Side-chain changes in a nanobody modelled against an acyl carrier protein

The target was an acyl carrier protein from Planctomycetota, or possibly one domain of it. Proteins of this family carry growing acyl chains between biosynthetic enzymes. The site spanned helices and adjoining loops, where acidic and hydrophobic side chains lay close together alongside a few arginines.

Target sequence: MAIPSQEEIFDKVREALVDALGVDEDEVTPTATLRGDLDAESIDFLDIVFRLEKAFDIKIERGELIPMDVLEDASYVSDGKVNAAGISKLKERMPFADLSGFEADPNVQNLGNQLTVQDMCNFVEYKLKKA

Starting nanobody (VHH) sequence: QWQLVESGGGLVQAGGSLRLSCTASGFLSLLKNIGWYRQTAGNEREWVAFIFSDGRIVYADSVKGRFTISRDNAKNTVYLQMNSLKPEDTAVYYCAAKAKENPATRHWGQGTPVTVSS

Folding the sequences together gives this model.
């Protein structure tokens, strides 16, 4: 029932990232991006999700972290770029994430590249509050 | 230092089956994950099926229901059973793994070609 503190969430997320990616604990900072700074591959991302589910006793459904259905919808995406309606939908679906960087260059391919460690911590907190 | 050796590739008609094998140079329990990628000409490698250290298995959507990954820990071997093969499954298939001790490095086999003829 008790939701862990932000510090407890960060510590467990860092442990999951260290175990999944083989990075040093010092590299796991709140602003570090999973793909760019921590060199996460697509299959590593699935490993991270599994480790978070186990560490926090939560279930993460497909599309909760990155809503691919929005990114594949032609009403929201044209020529690989997400339009204003799509950005509004992403903010609704991803209340845990800071999308300001994505808004500046809303290329579909960039959404996953902009996820940070802090975004992951916020996602975990979001899931725990909904449980 | 980790070596991964694939076998089982070849030519098969559409609708047919193949079983790929990947033998690791060490115990599978020392791996964080092990599985299969494939690569078609002119494209990047894409993951196909993986087993994680906790036993969870994932499949790419394009092969789900047709491919089955399994392991034999006593033989340090991972298998990919490929059923109902389609011409679009034609690729070089690579065994790939990350070890628990140095999880930043992905180790790759040399690849085994699979050709599915119509």
């Amino acid at each position: 029932m008790a939701i862990p503190s932000q510090e407890e969430i960060f510590d467990k997320v860092r442990e999951a990232l260290v175990d999944a990616l083989g990075v040093d604990e010092d590299e796991v900072t709140p602003t570090a991006t999973l793909r760019g700074d921590l060199d996460a591959e697509s299959i590593d991302f699935l490993d991270i999700v599994f480790r978070l589910e186990k560490a926090f006793d939560i279930k993460i459904e497909r599309g909760e972290l990155i809503p691919m259905d929005v990114l594949e919808d032609a009403s929201y995406v044209s020529d690989g770029k997400v339009n204003a309606a799509g950005i509004s939908k992403l903010k609704e679906r991803m209340p845990f994430a800071d999308l300001s960087g994505f808004e500046a260059d809303p290329n579909v391919q960039n959404l996953g590249n902009q996820l940070t460690v802090q975004d992951m911590c916020n996602f975990v907190e979001y899931k725990l509050k909904k449980a | 230092q980790w070596q991964l050796v694939e076998s089982g590739g070849g030519l098969v008609q559409a609708g047919g089956s193949l079983r790929l094998s990947c033998t690791a140079s060490g115990f599978l329990s020392l791996l964080k994950n092990i599985g299969w990628y494939r690569q078609t000409a002119g494209n990047e490698r894409e993951w196909v099926a993986f087993i994680f250290s906790d036993g969870r298995i994932v499949y790419a959507d394009s092969v789900k229901g047709r491919f089955t990954i399994s392991r034999d820990n006593a033989k340090n071997t991972v298998y990919l059973q490929m059923n109902s093969l389609k011409p679009e499954d034609t690729a070089v298939y690579y065994c790939a793994a990350k070890a628990k001790e140095n999880p930043a490095t992905r180790h790759w086999g040399q690849g085994t070609p699979v050709t599915v003829s119509s």

Residues were numbered sequentially along each chain, not by an antibody scheme. All structures and binding effects described here were computed, and none was measured.

In the starting model, the binder's framework Trp47 and its CDR2 residues Phe50, Phe52 and Val58 covered a hydrophobic patch formed by target Ile43, Leu46 and Phe50. Around it, binder Lys32, Lys98 and Arg106 formed salt bridges with target Asp47, Asp44 and Glu41, respectively. Each variant was built on the running best, initially this design, and compared with it.

The mutation p.Lys32Arg, in CDR1, was predicted to be beneficial. Besides pairing with target Asp47, the lysine had rested against target Ala20 and hydrogen-bonded to its backbone. Arginine instead bonded to the backbone of target Asp19, while binder Arg56 switched from target Glu53 to Asp47. The longer side chain may have suited the backbone there, although the rearrangement cost some CDR2 packing. This variant became the running best.

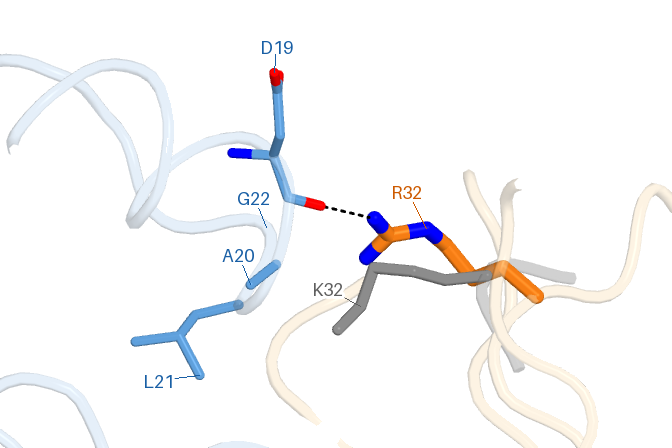
The p.Lys32Arg mutation near target Asp19 and Ala20, with the old side chain gray, the new one orange and target residues blue. In every panel, a dashed line is a polar contact in that particular model; a bond that most other predictions lack is treated as absent in the text.

Combining p.Arg56Gln in CDR2 with p.Ala99Pro and p.Arg106Tyr in CDR3 was predicted to be neutral. Gln56 still lay against target Phe50, but shed both the salt bridge to target Asp47 and a like-charge approach to target Arg51. Tyr106 replaced salt bridges to target Glu41 and Asp44 with packing on those residues and Ile43, plus a hydrogen bond to Asp44. Binder position 99 stayed out of contact. The new interactions may have offset the lost charge pairs, and the mutations were not kept.

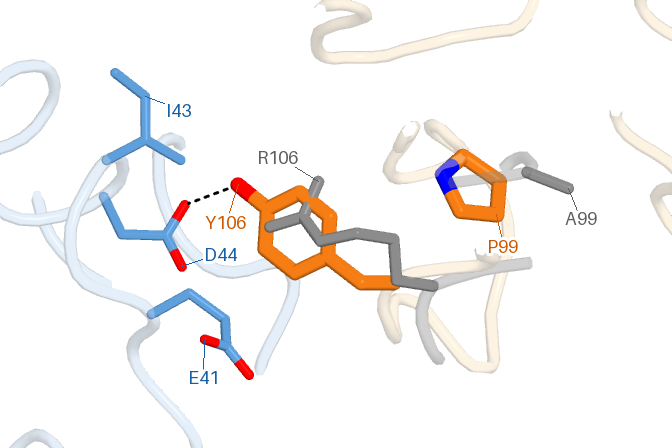
The p.Arg106Tyr and p.Ala99Pro mutations, with target Glu41, Ile43 and Asp44.

The CDR3 pair p.Glu101Asp and p.Arg106Glu gave a large predicted loss. Neither residue at binder position 101 held a steady contact. At 106, two salt bridges gave way to a carboxylate close to target Glu41, though it also hydrogen-bonded to target Ser42 and touched Ile43. Repulsion was a plausible cause in this setting, but neither mutation was tested alone. Both were discarded.

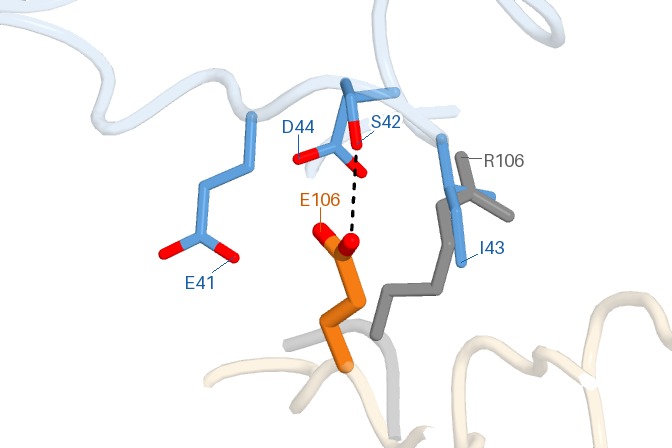
The p.Arg106Glu mutation beside target Glu41, Ser42, Ile43 and Asp44.

On its own, p.Asp54Gly in CDR2 was strongly disfavored by the calculation and was dropped. The aspartate had only grazed target Phe50 and Arg51, and glycine made no lasting contact. Its neighbours changed more: binder Ser53 lost a hydrogen bond to target Arg51, and binder Arg56 lost its salt bridge to target Asp47. Because glycine gives the backbone extra freedom, the mutation may have loosened the loop.

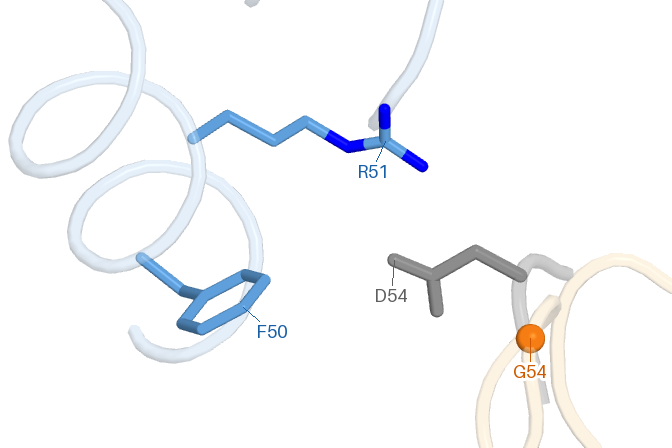
The p.Asp54Gly mutation, with target Phe50 and Arg51.

A variant carrying p.Arg32Gln, p.Asn33Ser and p.Arg106Phe left predicted binding about unchanged. In a shifted pose, Gln32 traded the bond to target Asp19 for hydrogen bonds to target Asp47 and the Ala20 backbone. Next to it in CDR1, Ser33 lost the asparagine's faint contact with target Ala20 and Asp44. Phe106 gave up the salt bridges and lay on target Glu41 and Ile43, again suggesting that an aromatic ring could stand in for arginine there. The running best was retained.

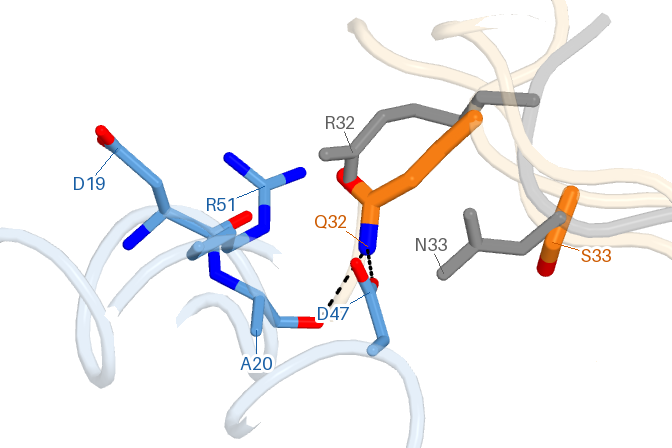
The p.Arg32Gln and p.Asn33Ser mutations, with target Asp19, Ala20, Asp47 and Arg51.

Together, p.Asn33Tyr and p.Asp54Gly were predicted to be strongly deleterious. The pose moved, and Tyr33 reached farther than asparagine had, packing against target Ile43 and hydrogen-bonding to target Asp44. Gly54 made no steady contact, and binder Ser53 and Arg56 lost the same polar partners as before. Since the glycine alone had caused a large predicted loss, this result said little about the tyrosine. The pair was set aside.

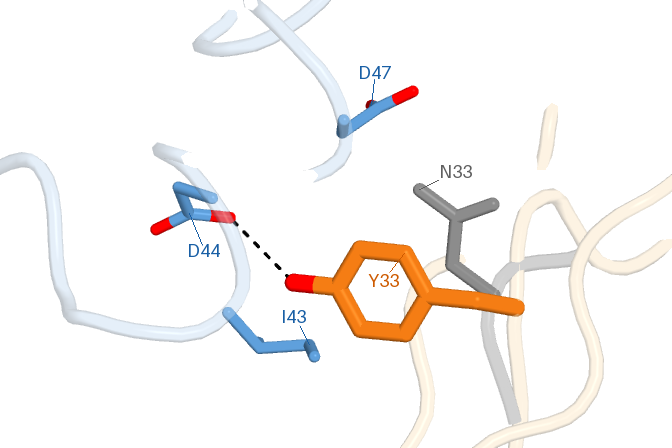
The p.Asn33Tyr mutation near target Ile43, Asp44 and Asp47.

The calculation disfavored p.Asp54Met, which was not adopted. Methionine brushed target Lys54 in place of Phe50 and Arg51. Binder Phe52 and Val58 regained some packing, but binder Arg56 again parted from target Asp47. Glycine's flexibility could therefore not be the whole explanation at this position, and the aspartate itself may have helped organize CDR2.

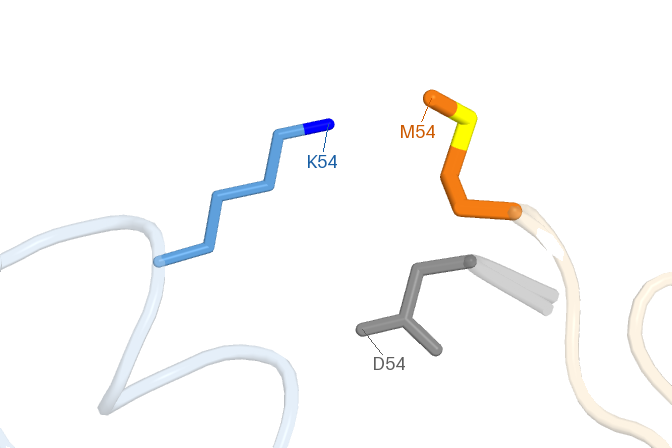
The p.Asp54Met mutation and target Lys54.

With p.Asn33Gln, the predicted effect was neutral. One extra methylene turned marginal contact into a hydrogen bond with target Asp44, and small changes elsewhere included binder Lys64 approaching the like-charged target Arg62. An interface hydrogen bond replaces bonds to water, which may explain why it brought no clear advantage. The running best stayed as it was.

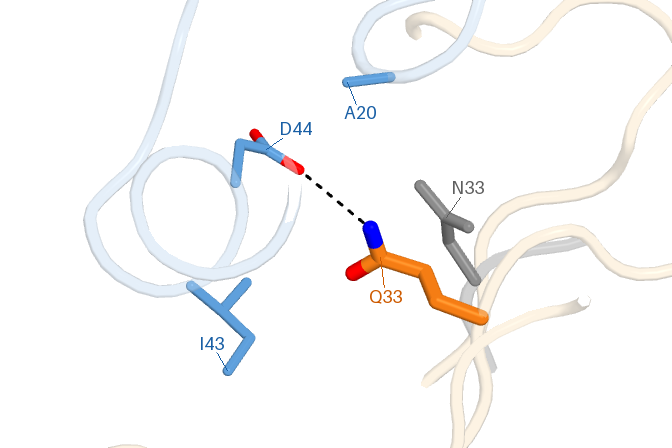
The p.Asn33Gln mutation, with target Ala20, Ile43 and Asp44.

Introducing p.Asn33Arg, p.Phe52Tyr and p.Arg56Thr produced a large predicted loss. Binder Phe52 had lain against target Ile43 and Asp47, and binder Arg56 had engaged target Asp47 and Phe50, while Asn33 had contributed little contact. The variant could not be placed reliably on the target, so its new contacts were unknown and no single mutation could be blamed. It was rejected.

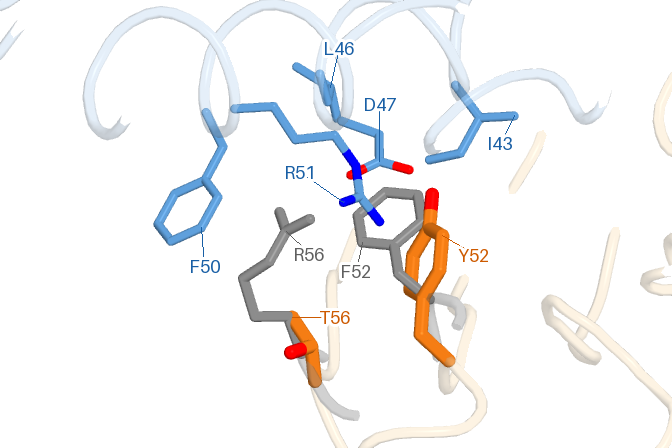
The p.Phe52Tyr and p.Arg56Thr mutations laid onto the earlier pose, with target Ile43, Leu46, Asp47, Phe50 and Arg51.

The set p.Phe50Leu, p.Phe52Arg and p.Ala104Ser was also predicted to be strongly deleterious. Both binder phenylalanines had pressed on target Ile43, whereas Ala104 in CDR3 had no stable partner. Again no dependable pose emerged. Shrinking one hydrophobic side chain and giving the other a charge may have spoiled the cover over Ile43. None of the three was kept.

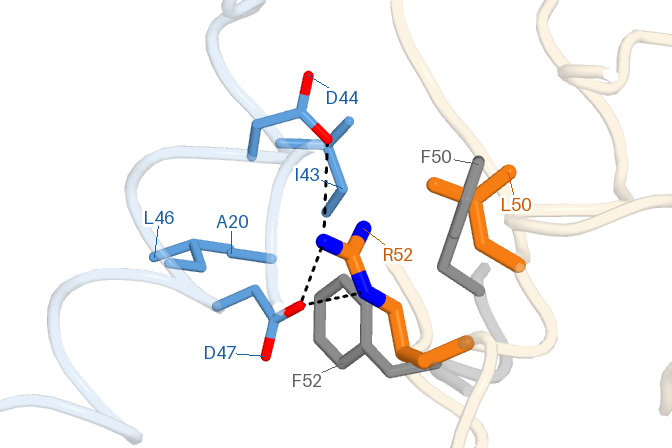
The p.Phe52Arg and p.Phe50Leu mutations, with target Ile43, Asp44, Leu46 and Asp47.

The combination of p.Asn33Tyr, p.Arg56Lys and p.Glu101Asp was favored by the calculation. Tyr33 again met target Ile43 and Asp44, a hydrophobic and an acidic neighbour well matched to its ring and hydroxyl. Lys56 remained on target Phe50 without the arginine's salt bridge to Asp47 or its closeness to Arg51, and binder Asp101 stayed off the interface. As the pose shifted, binder Arg32 left target Asp19 to pair with Asp47, and framework Tyr37 gained hydrogen bonds to target Ser42 and the Ile43 backbone. The credit could not be divided, and all three mutations entered the running best.

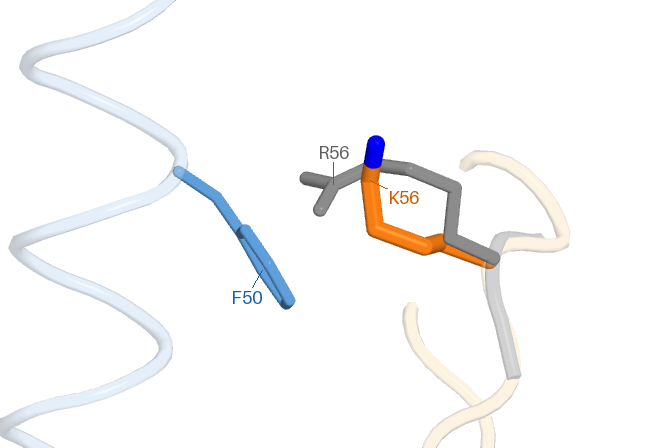
The p.Arg56Lys mutation beside target Phe50.

In this new background, p.Asp54Gly was predicted to be deleterious, though less severely than before. Neither side chain held a steady target contact, and the only change elsewhere was an added hydrogen bond from binder Arg106 to the backbone of target Asp39. The contacts did not explain the result, which was consistent with a role in loop shape. Asp54 was retained.

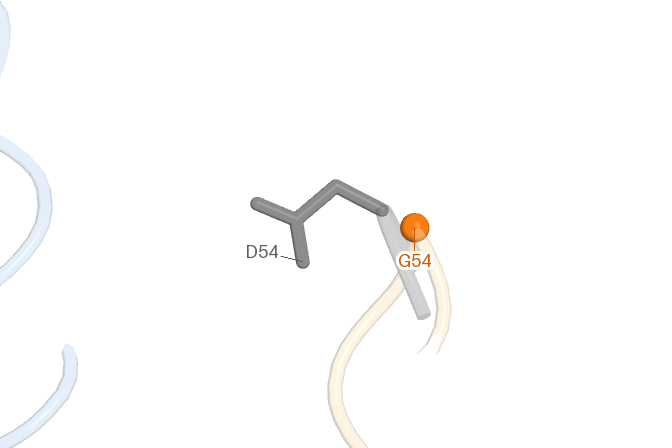
The p.Asp54Gly mutation, with no target residue near enough to be drawn.

Pairing p.Ala99Arg with p.Arg106Glu yielded a predicted gain. Like the alanine, Arg99 made no steady contact. Glu106 still leaned on target Glu41, but lost both salt bridges and sat near the like-charged target Asp44, while framework Trp108 newly packed against Glu41. These contacts explained the gain poorly. Arg99 may have compensated for the lost positive charge or reshaped CDR3, since Glu106 had fared badly in an earlier background that lacked it. Both mutations were carried forward.

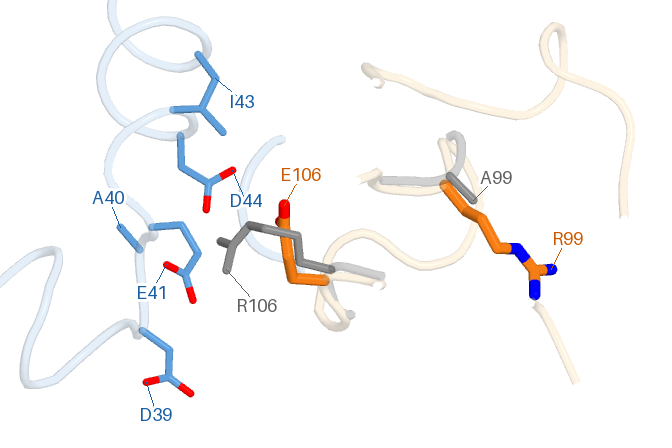
The p.Arg106Glu and p.Ala99Arg mutations, with target Asp39, Glu41, Ile43 and Asp44.

The variant with p.Arg32Lys, p.Tyr33Leu and p.Val58Pro was strongly disfavored by the calculation. Lys32 kept the salt bridge to target Asp47 and added bonds to the backbone of target Asp19 and Ala20. Leu33 lost the tyrosine's contacts with target Ile43 and Asp44 and only skimmed Asp47. Pro58 covered target Leu46 and Phe50 as valine had, but proline can distort a strand. Either that or the missing tyrosine could have been responsible, and the variant was dropped.

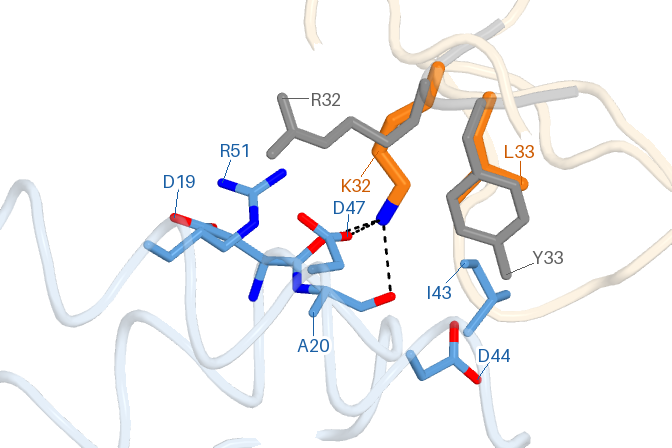
The p.Arg32Lys and p.Tyr33Leu mutations, with target Asp19, Ala20, Ile43, Asp44 and Asp47.

For p.Arg32Glu, p.Tyr33Val and p.Pro103Asn, the result was a large predicted loss, with no trustworthy pose to inspect. The mutations put an acid where arginine had paired with target Asp47, removed the tyrosine spanning target Ile43 and Asp44, and replaced the CDR3 proline that had rested on target Leu21 and Gly22. Any of these might have contributed, and none was kept.

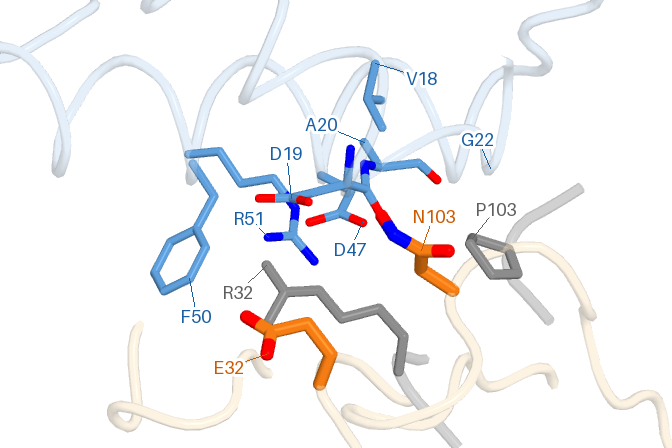
The p.Pro103Asn and p.Arg32Glu mutations, with target Asp19, Ala20, Gly22, Asp47 and Arg51.

The best design overall carried p.Lys32Arg, p.Asn33Tyr, p.Arg56Lys, p.Ala99Arg, p.Glu101Asp and p.Arg106Glu. It showed a large predicted gain over the start, with a confidently modelled interface.

Final sequence: QWQLVESGGGLVQAGGSLRLSCTASGFLSLLRYIGWYRQTAGNEREWVAFIFSDGKIVYADSVKGRFTISRDNAKNTVYLQMNSLKPEDTAVYYCAAKRKDNPATEHWGQGTPVTVSS

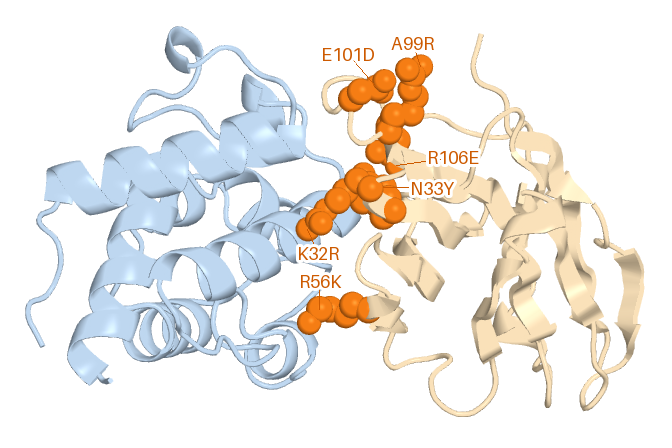
The whole final complex, with the target pale blue, the binder pale orange and side chains that differ from the start as orange spheres.

The predictions favored a binder that covered target Ile43, Leu46 and Phe50 with aromatic and aliphatic side chains, here Tyr33, Tyr37, Trp47, Phe50, Phe52 and Val58, helped by Lys56. Around that core they favored complementary charges: binder Arg32 and Lys98 facing target Asp47 and Asp44, and binder Glu44 and Asp61 facing target Arg35 and Arg62. Binder Pro103 and Ala104 held the edge at target Leu21 and Gly22. Only arginine at position 32 was favored as a single mutation, so Tyr33, Lys56 and Asp101 were supported as one group, and Arg99 and Glu106 as another.

The predictions argued against replacing binder Asp54 with glycine or methionine, however little it touched the target. They also disfavored combinations that altered the CDR2 phenylalanines or exchanged Tyr33 for a smaller aliphatic residue. Binder position 106 accepted basic, aromatic or acidic side chains depending on the accompanying mutations, so charge complementarity alone was an unreliable guide there.